# What a minibinder needs against a flavodoxin-like domain

The target is a flavodoxin-like domain-containing protein from Pseudomonadota, and the binder is a 91-residue minibinder.

Target sequence: MASLLIVYHSRTGGSRQMADAAAEAARAETDTRLMRAREAGPDDLLAADGYLFCAPENLAALSGEMKEFFDRCYYPVLGRIEGRAYAQMVCAGSDGENAARQTARIATGWRLREVQEPLIICTHAQTQEAILAEKTIPDDDLRKCRELGQAMAAGLAMGAF

Starting binder sequence: MDRFDAELFDRLVDFLADLFGLSRFGPEQRRKVRHGYRGFVWLFRQAGFDPFDDDFDFDDFDDEDRRRFRAVFKMMLDNPDLLDYFRRRLR

The predicted pose of the binder on its target:
Amino acid sequence: MASLLIVYHSRTGGSRQMADAAAEAARAETDTRLMRAREAGPDDLLAADGYLFCAPENLAALSGEMKEFFDRCYYPVLGRIEGRAYAQMVCAGSDGENAARQTARIATGWRLREVQEPLIICTHAQTQEAILAEKTIPDDDLRKCRELGQAMAAGLAMGAF
Amino acid sequence: MDRFDAELFDRLVDFLADLFGLSRFGPEQRRKVRHGYRGFVWLFRQAGFDPFDDDFDFDDFDDEDRRRFRAVFKMMLDNPDLLDYFRRRLR
């Protein structure tokens, strides 16, 4: 049975909520593992048939912990996961585009197949207090995360990806 | 290599409209399905169904198959890059 790996990093809960929503929906369709970026490694990437990366944009870039995951895993799996499907979700204050671009460049280096444009959810936190506070992602945005997780998992289960 | 089959295409369009709870697709949606026609055929075959088999019938899908097709086909129709991806797999 095909499997989906969701790798996430979260500082204030936003990306965690998004990843949880996607994982819950995906599990109805195929084997799905949800792992923190800090805890996931090359063997987890090798074992899965497709990927969903979920991280915040911090300081206009991909979050440090997610970037560290990519740094640690890139060369060990290079040439060994080509053609596998991926998508990404980004939790951002007001933008998220640069974090998404950075993940996409890494995925292109791995020759992964992007199956959807990045899902970027903005919290619109503008003050230091709001930026640092725990986030609550609106239900409508979580619905989008569930739909992406379900579609990724369904495509893997059907052999489309 | 499969040729375009207008009768199958019309049945596919009707099936997709039904999957999304619509009585029919409009011209824009029909154009997207036409553009990705070969990709839809390929995807059915990857899922174990050949639309050109004499006994193939869209009405024979169970609820699980329909739910999965709805999720994937919605992604295909909503994402132009994905439609182009599936078109290119069939040279």
């Amino acid at each position: 049975m095909a499997s989906l790996l969701i790798v996430y990093h979260s500082r204030t809960g936003g990306s965690r909520q998004m990843a949880d929503a996607a994982a819950e929906a995906a599990r109805a369709e195929t084997d799905t593992r949800l792992m923190r970026a800090r805890e996931a490694g090359p063997d987890d990437l090798l074992a899965a048939d497709g990927y969903l990366f979920c991280a915040p944009e911090n300081l206009a870039a991909l979050s440090g912990e997610m970037k560290e995951f990519f740094d640690r895993c890139y060369y060990p799996v290079l040439g060994r996961i080509e053609g596998r499907a991926y998508a990404q979700m980004v939790c951002a204050g007001s933008d998220g585009e640069n974090a998404a671009r950075q993940t996409a460049r890494i995925a292109t280096g791995w020759r992964l197949r992007e199956v959807q444009e990045p899902l970027i959810i903005c919290t619109h936190a503008q003050t230091q207090e709001a930026i640092l506070a725990e986030k609550t992602i609106p239900d409508d945005d979580l619905r989008k995360c569930r739909e992406l997780g379900q579609a990724m998992a369904a495509g893997l289960a059907m052999g489309a990806f | 290599m499969d040729r375009f089959d207008a009768e199958l295409f019309d049945r596919l369009v009707d099936f997709l409209a039904d999957l999304f709870g619509l009585s029919r697709f409009g011209p824009e949606q029909r154009r997207k399905v036409r553009h990705g026609y070969r990709g839809f055929v390929w995807l059915f075959r990857q899922a174990g169904f050949d639309p050109f088999d004499d006994d193939f019938d869209f009405d024979d899908f169970d609820d699980e198959d329909r739910r999965r097709f709805r999720a994937v086909f919605k992604m295909m129709l909503d994402n132009p890059d994905l439609l182009d991806y599936f078109r290119r797999r069939l040279r």

Everything said here about structure or binding comes from computed predictions; none of it was measured.

## The patch edges: R89 and L43

The first candidate carried R89V, on the binder's helix 4. The short version for R89V: likely worse binding. In the starting design R89 had no lasting contact with the target, so the contacts don't explain the drop. The swap did remove a positive charge and a long side chain, but the variant's own placement was too uncertain to show what that changed. The starting design remained the incumbent.

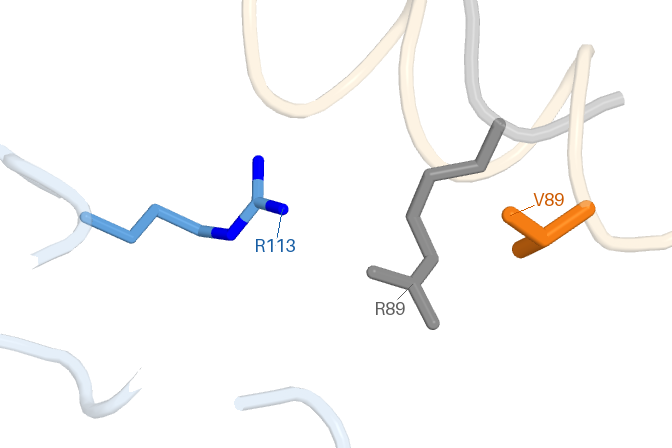
Close-up of R89V, with the old side chain in gray, the new one in orange and target residue R113 in blue. Here and below, any dashes link polar atoms that lie close in one sampled model; the text goes by what most predictions agree on, which may be fewer bonds.

Next came L43Q, on helix 2 of the binder. Following L43Q, binding to the target was predicted to be reduced. L43 had been resting against the target's A160, a small nonpolar residue near the end of its chain. Glutamine is similar in size but polar, so it was probably a poorer match for that surface. The model gave no reliable position for Q43, so its new contacts are unknown. L43 stayed.

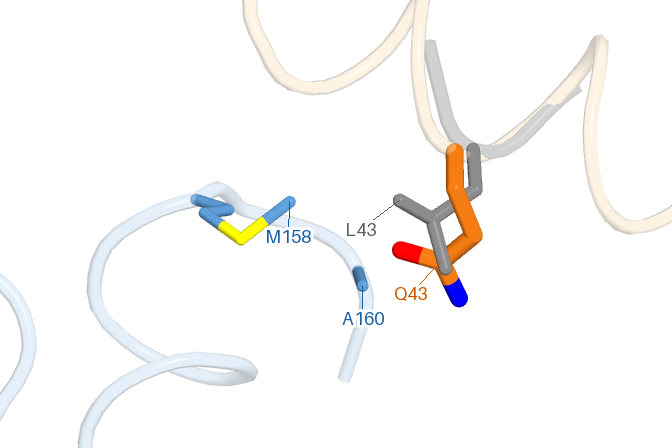
Close-up of L43Q, laid onto the earlier design's pose, with target residues M158 and A160.

## From the N79 loop to helices 2 and 4

N79 sits in the loop between the binder's helices 3 and 4, and the next candidate made it leucine. The way I see it, N79L is a predicted loss for binding. The N79 side chain had been hydrogen bonding to the backbone of the target's V115. Leucine has a nonpolar side chain that cannot make such a bond, which is the likely reason for the drop, although the variant's interface was not predicted clearly enough to confirm it. The incumbent kept N79.

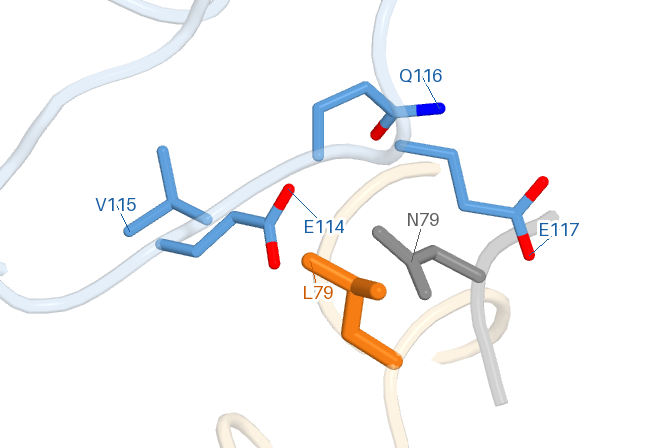
Close-up of N79L, with target residues E114, V115, Q116 and E117.

The following candidate paired two swaps, M75K on helix 3 and Y85F on helix 4. M75K/Y85F probably impairs binding, according to the model. M75 had been in contact with the target's V115 and A151, and Y85 with its R113. A lysine puts a positive charge where a nonpolar chain had met nonpolar residues, which could well be costly. Y85F only removes a hydroxyl. Since the two were tested together and the new pose was unclear, the loss can't be divided between them. Neither was carried forward.

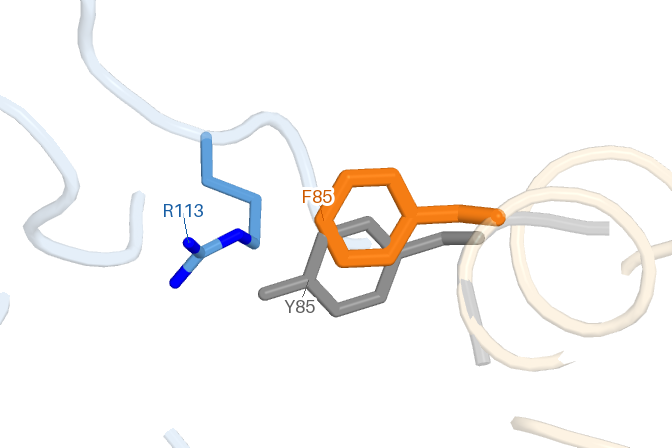
Close-up of Y85F from the paired candidate, laid onto the earlier design's pose, with target residue R113.

Another pair followed: G39Y on helix 2 and L82M on helix 4. The G39Y/L82M variant is predicted to show stronger binding than the incumbent. G39 had no side chain to offer and no steady contact, whereas the Y39 side chain formed a hydrogen bond to the backbone of the target's A160. At position 82, methionine kept leucine's contact with V115. The new hydrogen bond is a reasonable explanation for the gain, but the pair was not separated here. Both swaps were carried forward, making this the new incumbent.

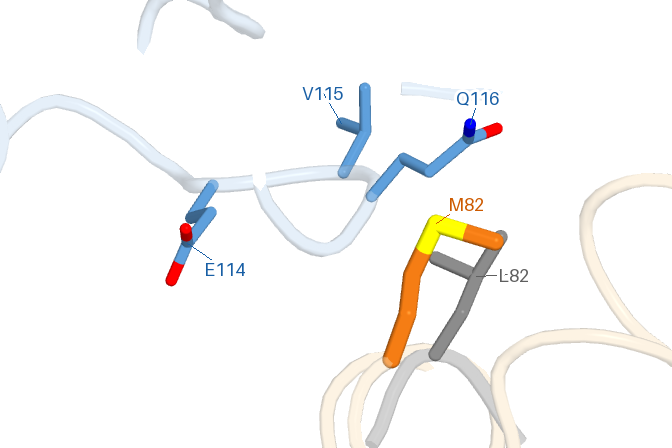
Close-up of L82M from the paired candidate, with target residues E114, V115 and Q116.

F25L then changed a binder loop residue that was not touching the target. The short version for F25L: likely worse binding. With no contact at F25 before the swap and no trustworthy placement after it, the interface offers no explanation. Any effect would have to be indirect, perhaps through the binder's own fold. F25 stayed.

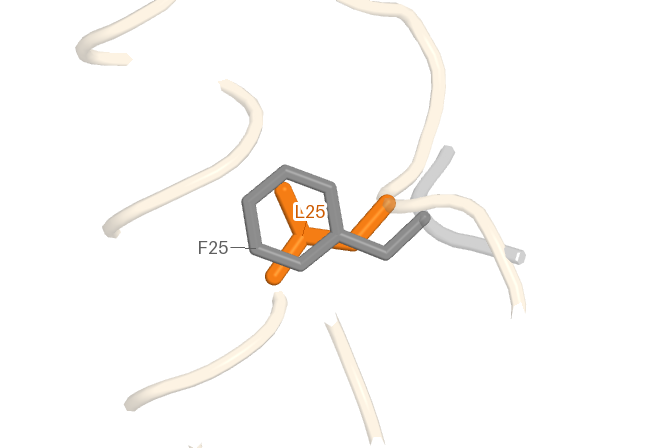
Close-up of F25L, where no target residue is close enough to be drawn.

## Helix 3 and helix 2 against the target

The next candidate returned to M75, this time with aspartate. Following M75D, binding to the target was predicted to be greatly reduced. In the incumbent, M75 touched V115, A151 and F161, all nonpolar target residues. Aspartate is shorter and negatively charged, so it likely gave up that nonpolar contact and offered nothing suitable in return. D75 had no dependable modelled position. Unlike M75K, this swap was tested alone, so the large predicted loss belongs to position 75. M75 was retained.

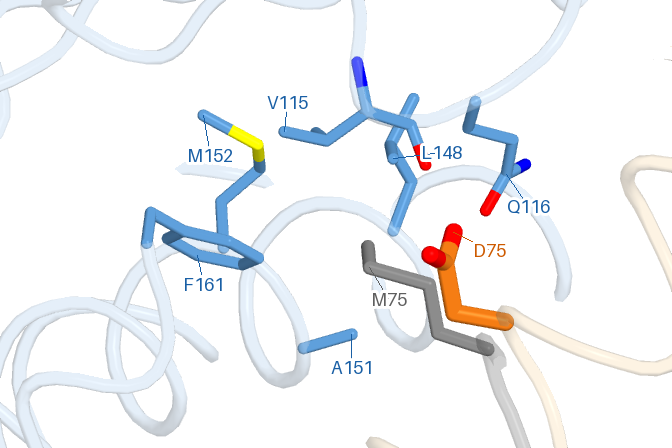
Close-up of M75D, laid onto the earlier design's pose, with target residues V115, Q116, L148, A151, M152 and F161.

L43T/R67T changed helix 2 and helix 3 together. The way I see it, L43T/R67T is a predicted loss for binding. By this stage L43 was covering both M158 and A160 of the target, while R67 formed a salt bridge with the target's E29 and lay against Q150. Threonine is smaller and more polar than leucine, and it has no charge with which to replace arginine's salt bridge. Either change could plausibly hurt. L43Q had already pointed to a need for leucine at 43, but nothing here isolates R67T, and the variant's contacts could not be read with confidence. The incumbent kept L43 and R67.

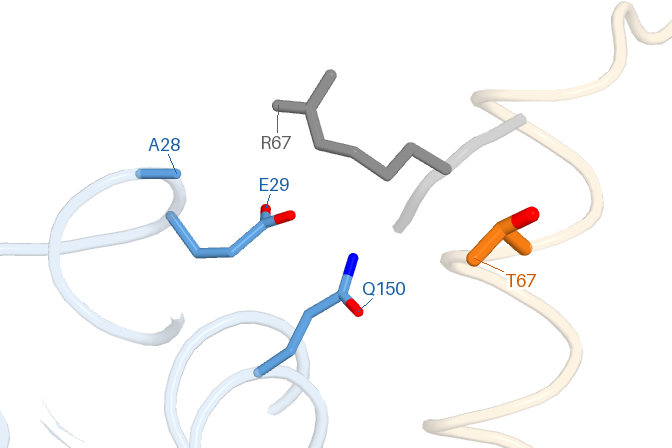
Close-up of R67T from the paired candidate, with target residues A28, E29 and Q150.

## Positions 71, 82 and 86

A71L on helix 3 and F86L on helix 4 were tried together. A71L/F86L probably improves binding, by the model's reckoning. L71 kept A71's contacts with the target's Q150 and A151, using a larger nonpolar side chain. L86 held on to F161 but gave up F86's contacts with R113 and V115. Elsewhere, M82 gained contact with F161, the R89 side chain gained a hydrogen bond to F161's backbone, and R68 lost its contact with A154. Fuller nonpolar coverage at 71 may have helped, but the pair can't be untangled. Both leucines joined the incumbent.

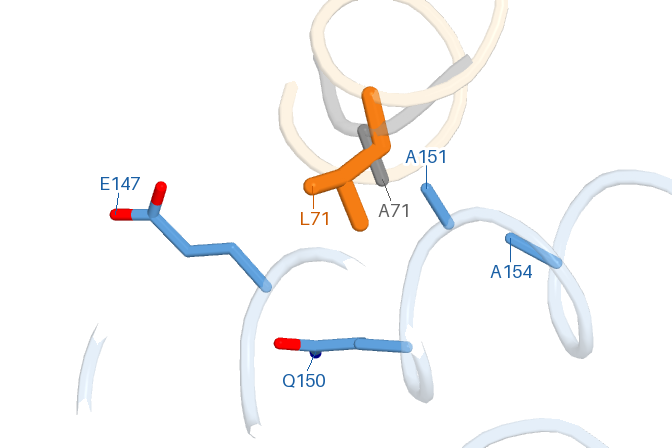
Close-up of A71L from the paired candidate, with target residues E147, Q150, A151 and A154.

Position 82, now methionine, was then changed to valine. The M82V variant is predicted to show far weaker binding than the incumbent. M82 had been touching R113, V115 and F161 on the target. Valine is nonpolar too, but shorter, so it probably could not fill the same space. Its pose was too uncertain to check directly. M82 remained.

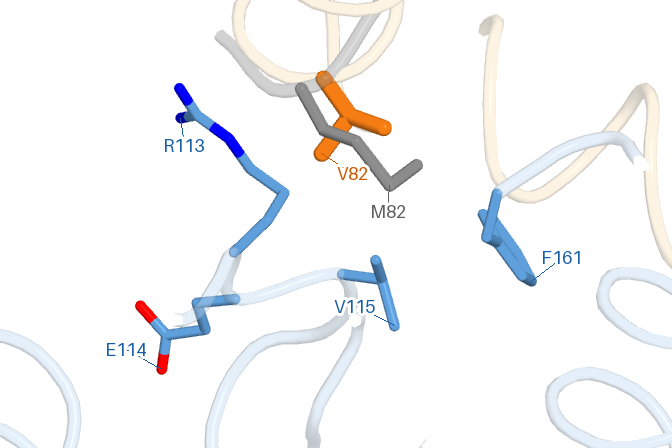
Close-up of M82V, with target residues R113, E114, V115 and F161.

M82L restored the residue found at this position in the starting design. The short version for M82L: likely better binding. L82 kept the contacts with R113 and V115 and lost the one with F161, while R68 regained its contact with A154. Leucine, longer than valine, seems to have enough reach for this spot, though the contacts alone don't show why it should outdo methionine. L82 went into the incumbent, with Y39 still in place.

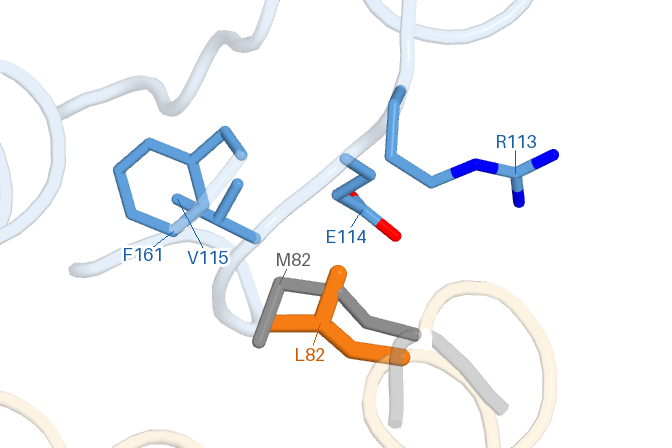
Close-up of M82L, with target residues R113, E114, V115 and F161.

L71D/Y85F came next, on helices 3 and 4. Following L71D/Y85F, binding to the target was predicted to be greatly reduced. L71 had been lying against Q150, A151 and A154, and Y85 against R113. Aspartate replaces a nonpolar side chain with a charged one beside two alanines, a likely source of trouble. Y85F had again arrived with a partner, so its own effect stayed unknown, and the new contacts could not be modelled reliably. L71 and Y85 both stayed.

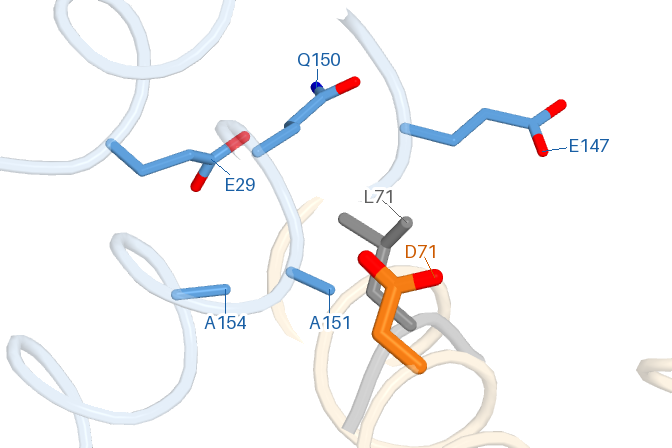
Close-up of L71D from the paired candidate, laid onto the earlier design's pose, with target residues E29, E147, Q150, A151 and A154.

## Binder residues away from the target

F25L was tried again, now on an incumbent that also carried L71 and L86. The way I see it, F25L is a predicted gain for binding this time. Neither F25 nor L25 had a steady target contact, so the interface does not explain the result, or why it differed from the earlier attempt. The changed background may matter. L25 was carried forward.

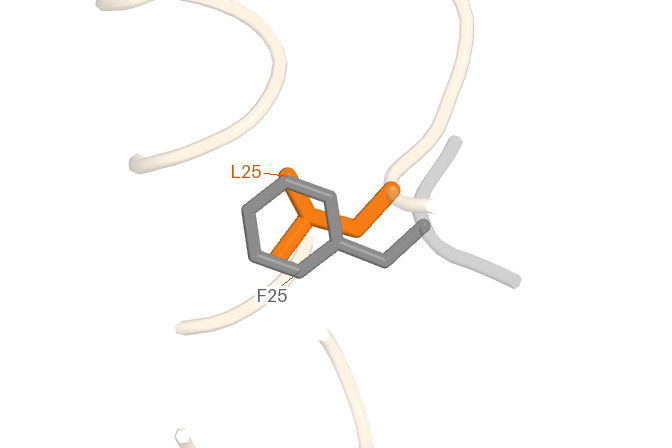
Close-up of F25L in the later incumbent, where no target residue is close enough to be drawn.

F61L altered another loop residue. F61L probably makes no difference to binding, as far as the model can tell. Neither side chain made a lasting contact with the target, which fits the flat result. The incumbent kept F61.

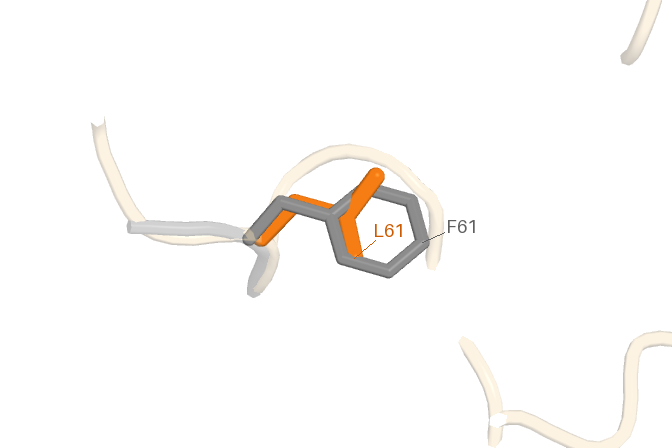
Close-up of F61L, where no target residue is close enough to be drawn.

The next candidate combined Y37F on helix 2 with E64R on helix 3. The Y37F/E64R variant is predicted to show stronger binding than the incumbent. None of the four side chains involved had a steady target contact. E64R does turn a negative charge into a positive one on a binder facing an acidic residue, E29, so a longer-range charge effect is possible, but the contacts don't establish it, and Y37F was not tested apart. Both swaps were kept.

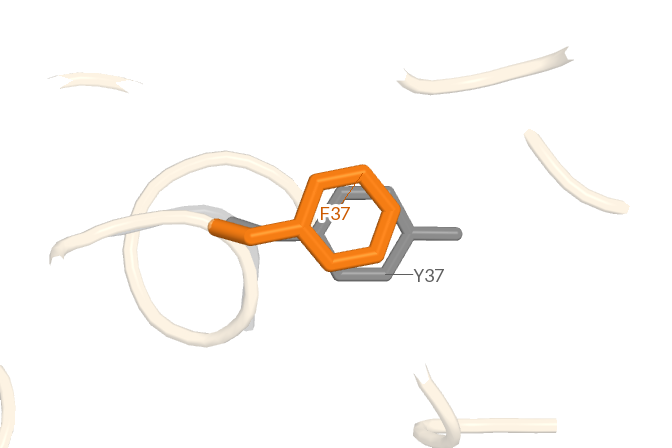
Close-up of Y37F from the paired candidate, where no target residue is close enough to be drawn.

## Back to R67, L82 and L71

R67N/L82D touched helices 3 and 4. The short version for R67N/L82D: likely far worse binding. N67 lost the salt bridge with E29, and D82 lost the contacts with R113 and V115. The damage spread: R68 no longer hydrogen bonded to E29's backbone, and M76 and L86 both came away from F161. M75 did pick up contact with Q116. Losing a charge pair and a nonpolar contact together probably accounts for much of this, but the shares are unknown. R67 and L82 stayed.

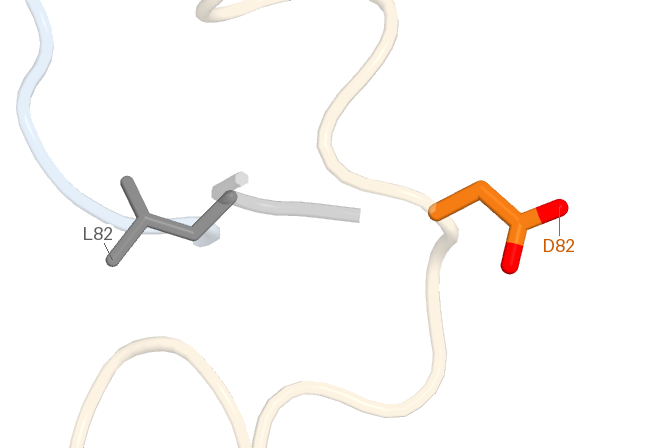
Close-up of L82D from the paired candidate, with the old binder laid onto the new pose and no target residue close enough to be drawn.

L71R put a positive charge at position 71. Following L71R, binding to the target was predicted to be greatly reduced. Yet R71 kept L71's contacts with Q150, A151 and A154, and added a salt bridge with E29 and a hydrogen bond to Q150. Counting contacts would suggest the opposite outcome. One possible reason is the cost of placing a charge against the two alanines, which the new polar contacts may not repay. L71 remained.

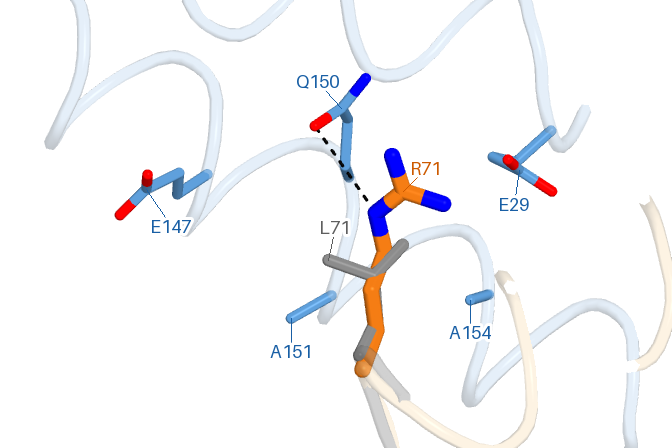
Close-up of L71R, with target residues E29, E147, Q150, A151 and A154.

The overall best was therefore the incumbent carrying F25L, Y37F, G39Y, E64R, A71L and F86L, predicted to bind far better than the starting design.

Final binder sequence: MDRFDAELFDRLVDFLADLFGLSRLGPEQRRKVRHGFRYFVWLFRQAGFDPFDDDFDFDDFDDRDRRRFRLVFKMMLDNPDLLDYLRRRLR

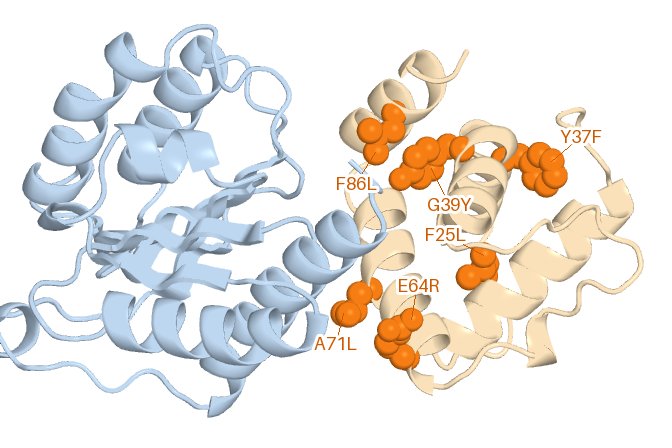
The whole final complex, with the target in pale blue, the binder in pale orange and the side chains that differ from the start as orange spheres.

## What this target wants from a binder

The predictions favor a nonpolar face on the binder, with polar and charged groups where the target can answer them. Leucine suits position 43, against M158 and A160; glutamine did worse, as did threonine in a pair. Position 75 favors methionine beside V115, A151 and F161, and aspartate there looked very costly. Position 71 favors leucine over either charge tried, even when arginine found partners. Position 82 wants a nonpolar chain with some length: leucine did best, methionine was workable and valine fell well short.

Around that face, N79 appears worth keeping for its hydrogen bond to V115's backbone, and Y39 probably helps through A160's backbone. R67 and R68 both pair with E29, so arginine is the sensible choice at each, though R67 was only changed alongside other residues and R68 never was. R89 also looks worth keeping. L86 arrived with L71, and Y85F never appeared alone, so advice at 85 and 86 is tentative.

The main things to avoid are charges at 71 and 75, and short or charged side chains at 82. Away from the interface, F25L shows that the same swap can be predicted to hurt in one background and help in another, so such positions merit retesting as the design changes.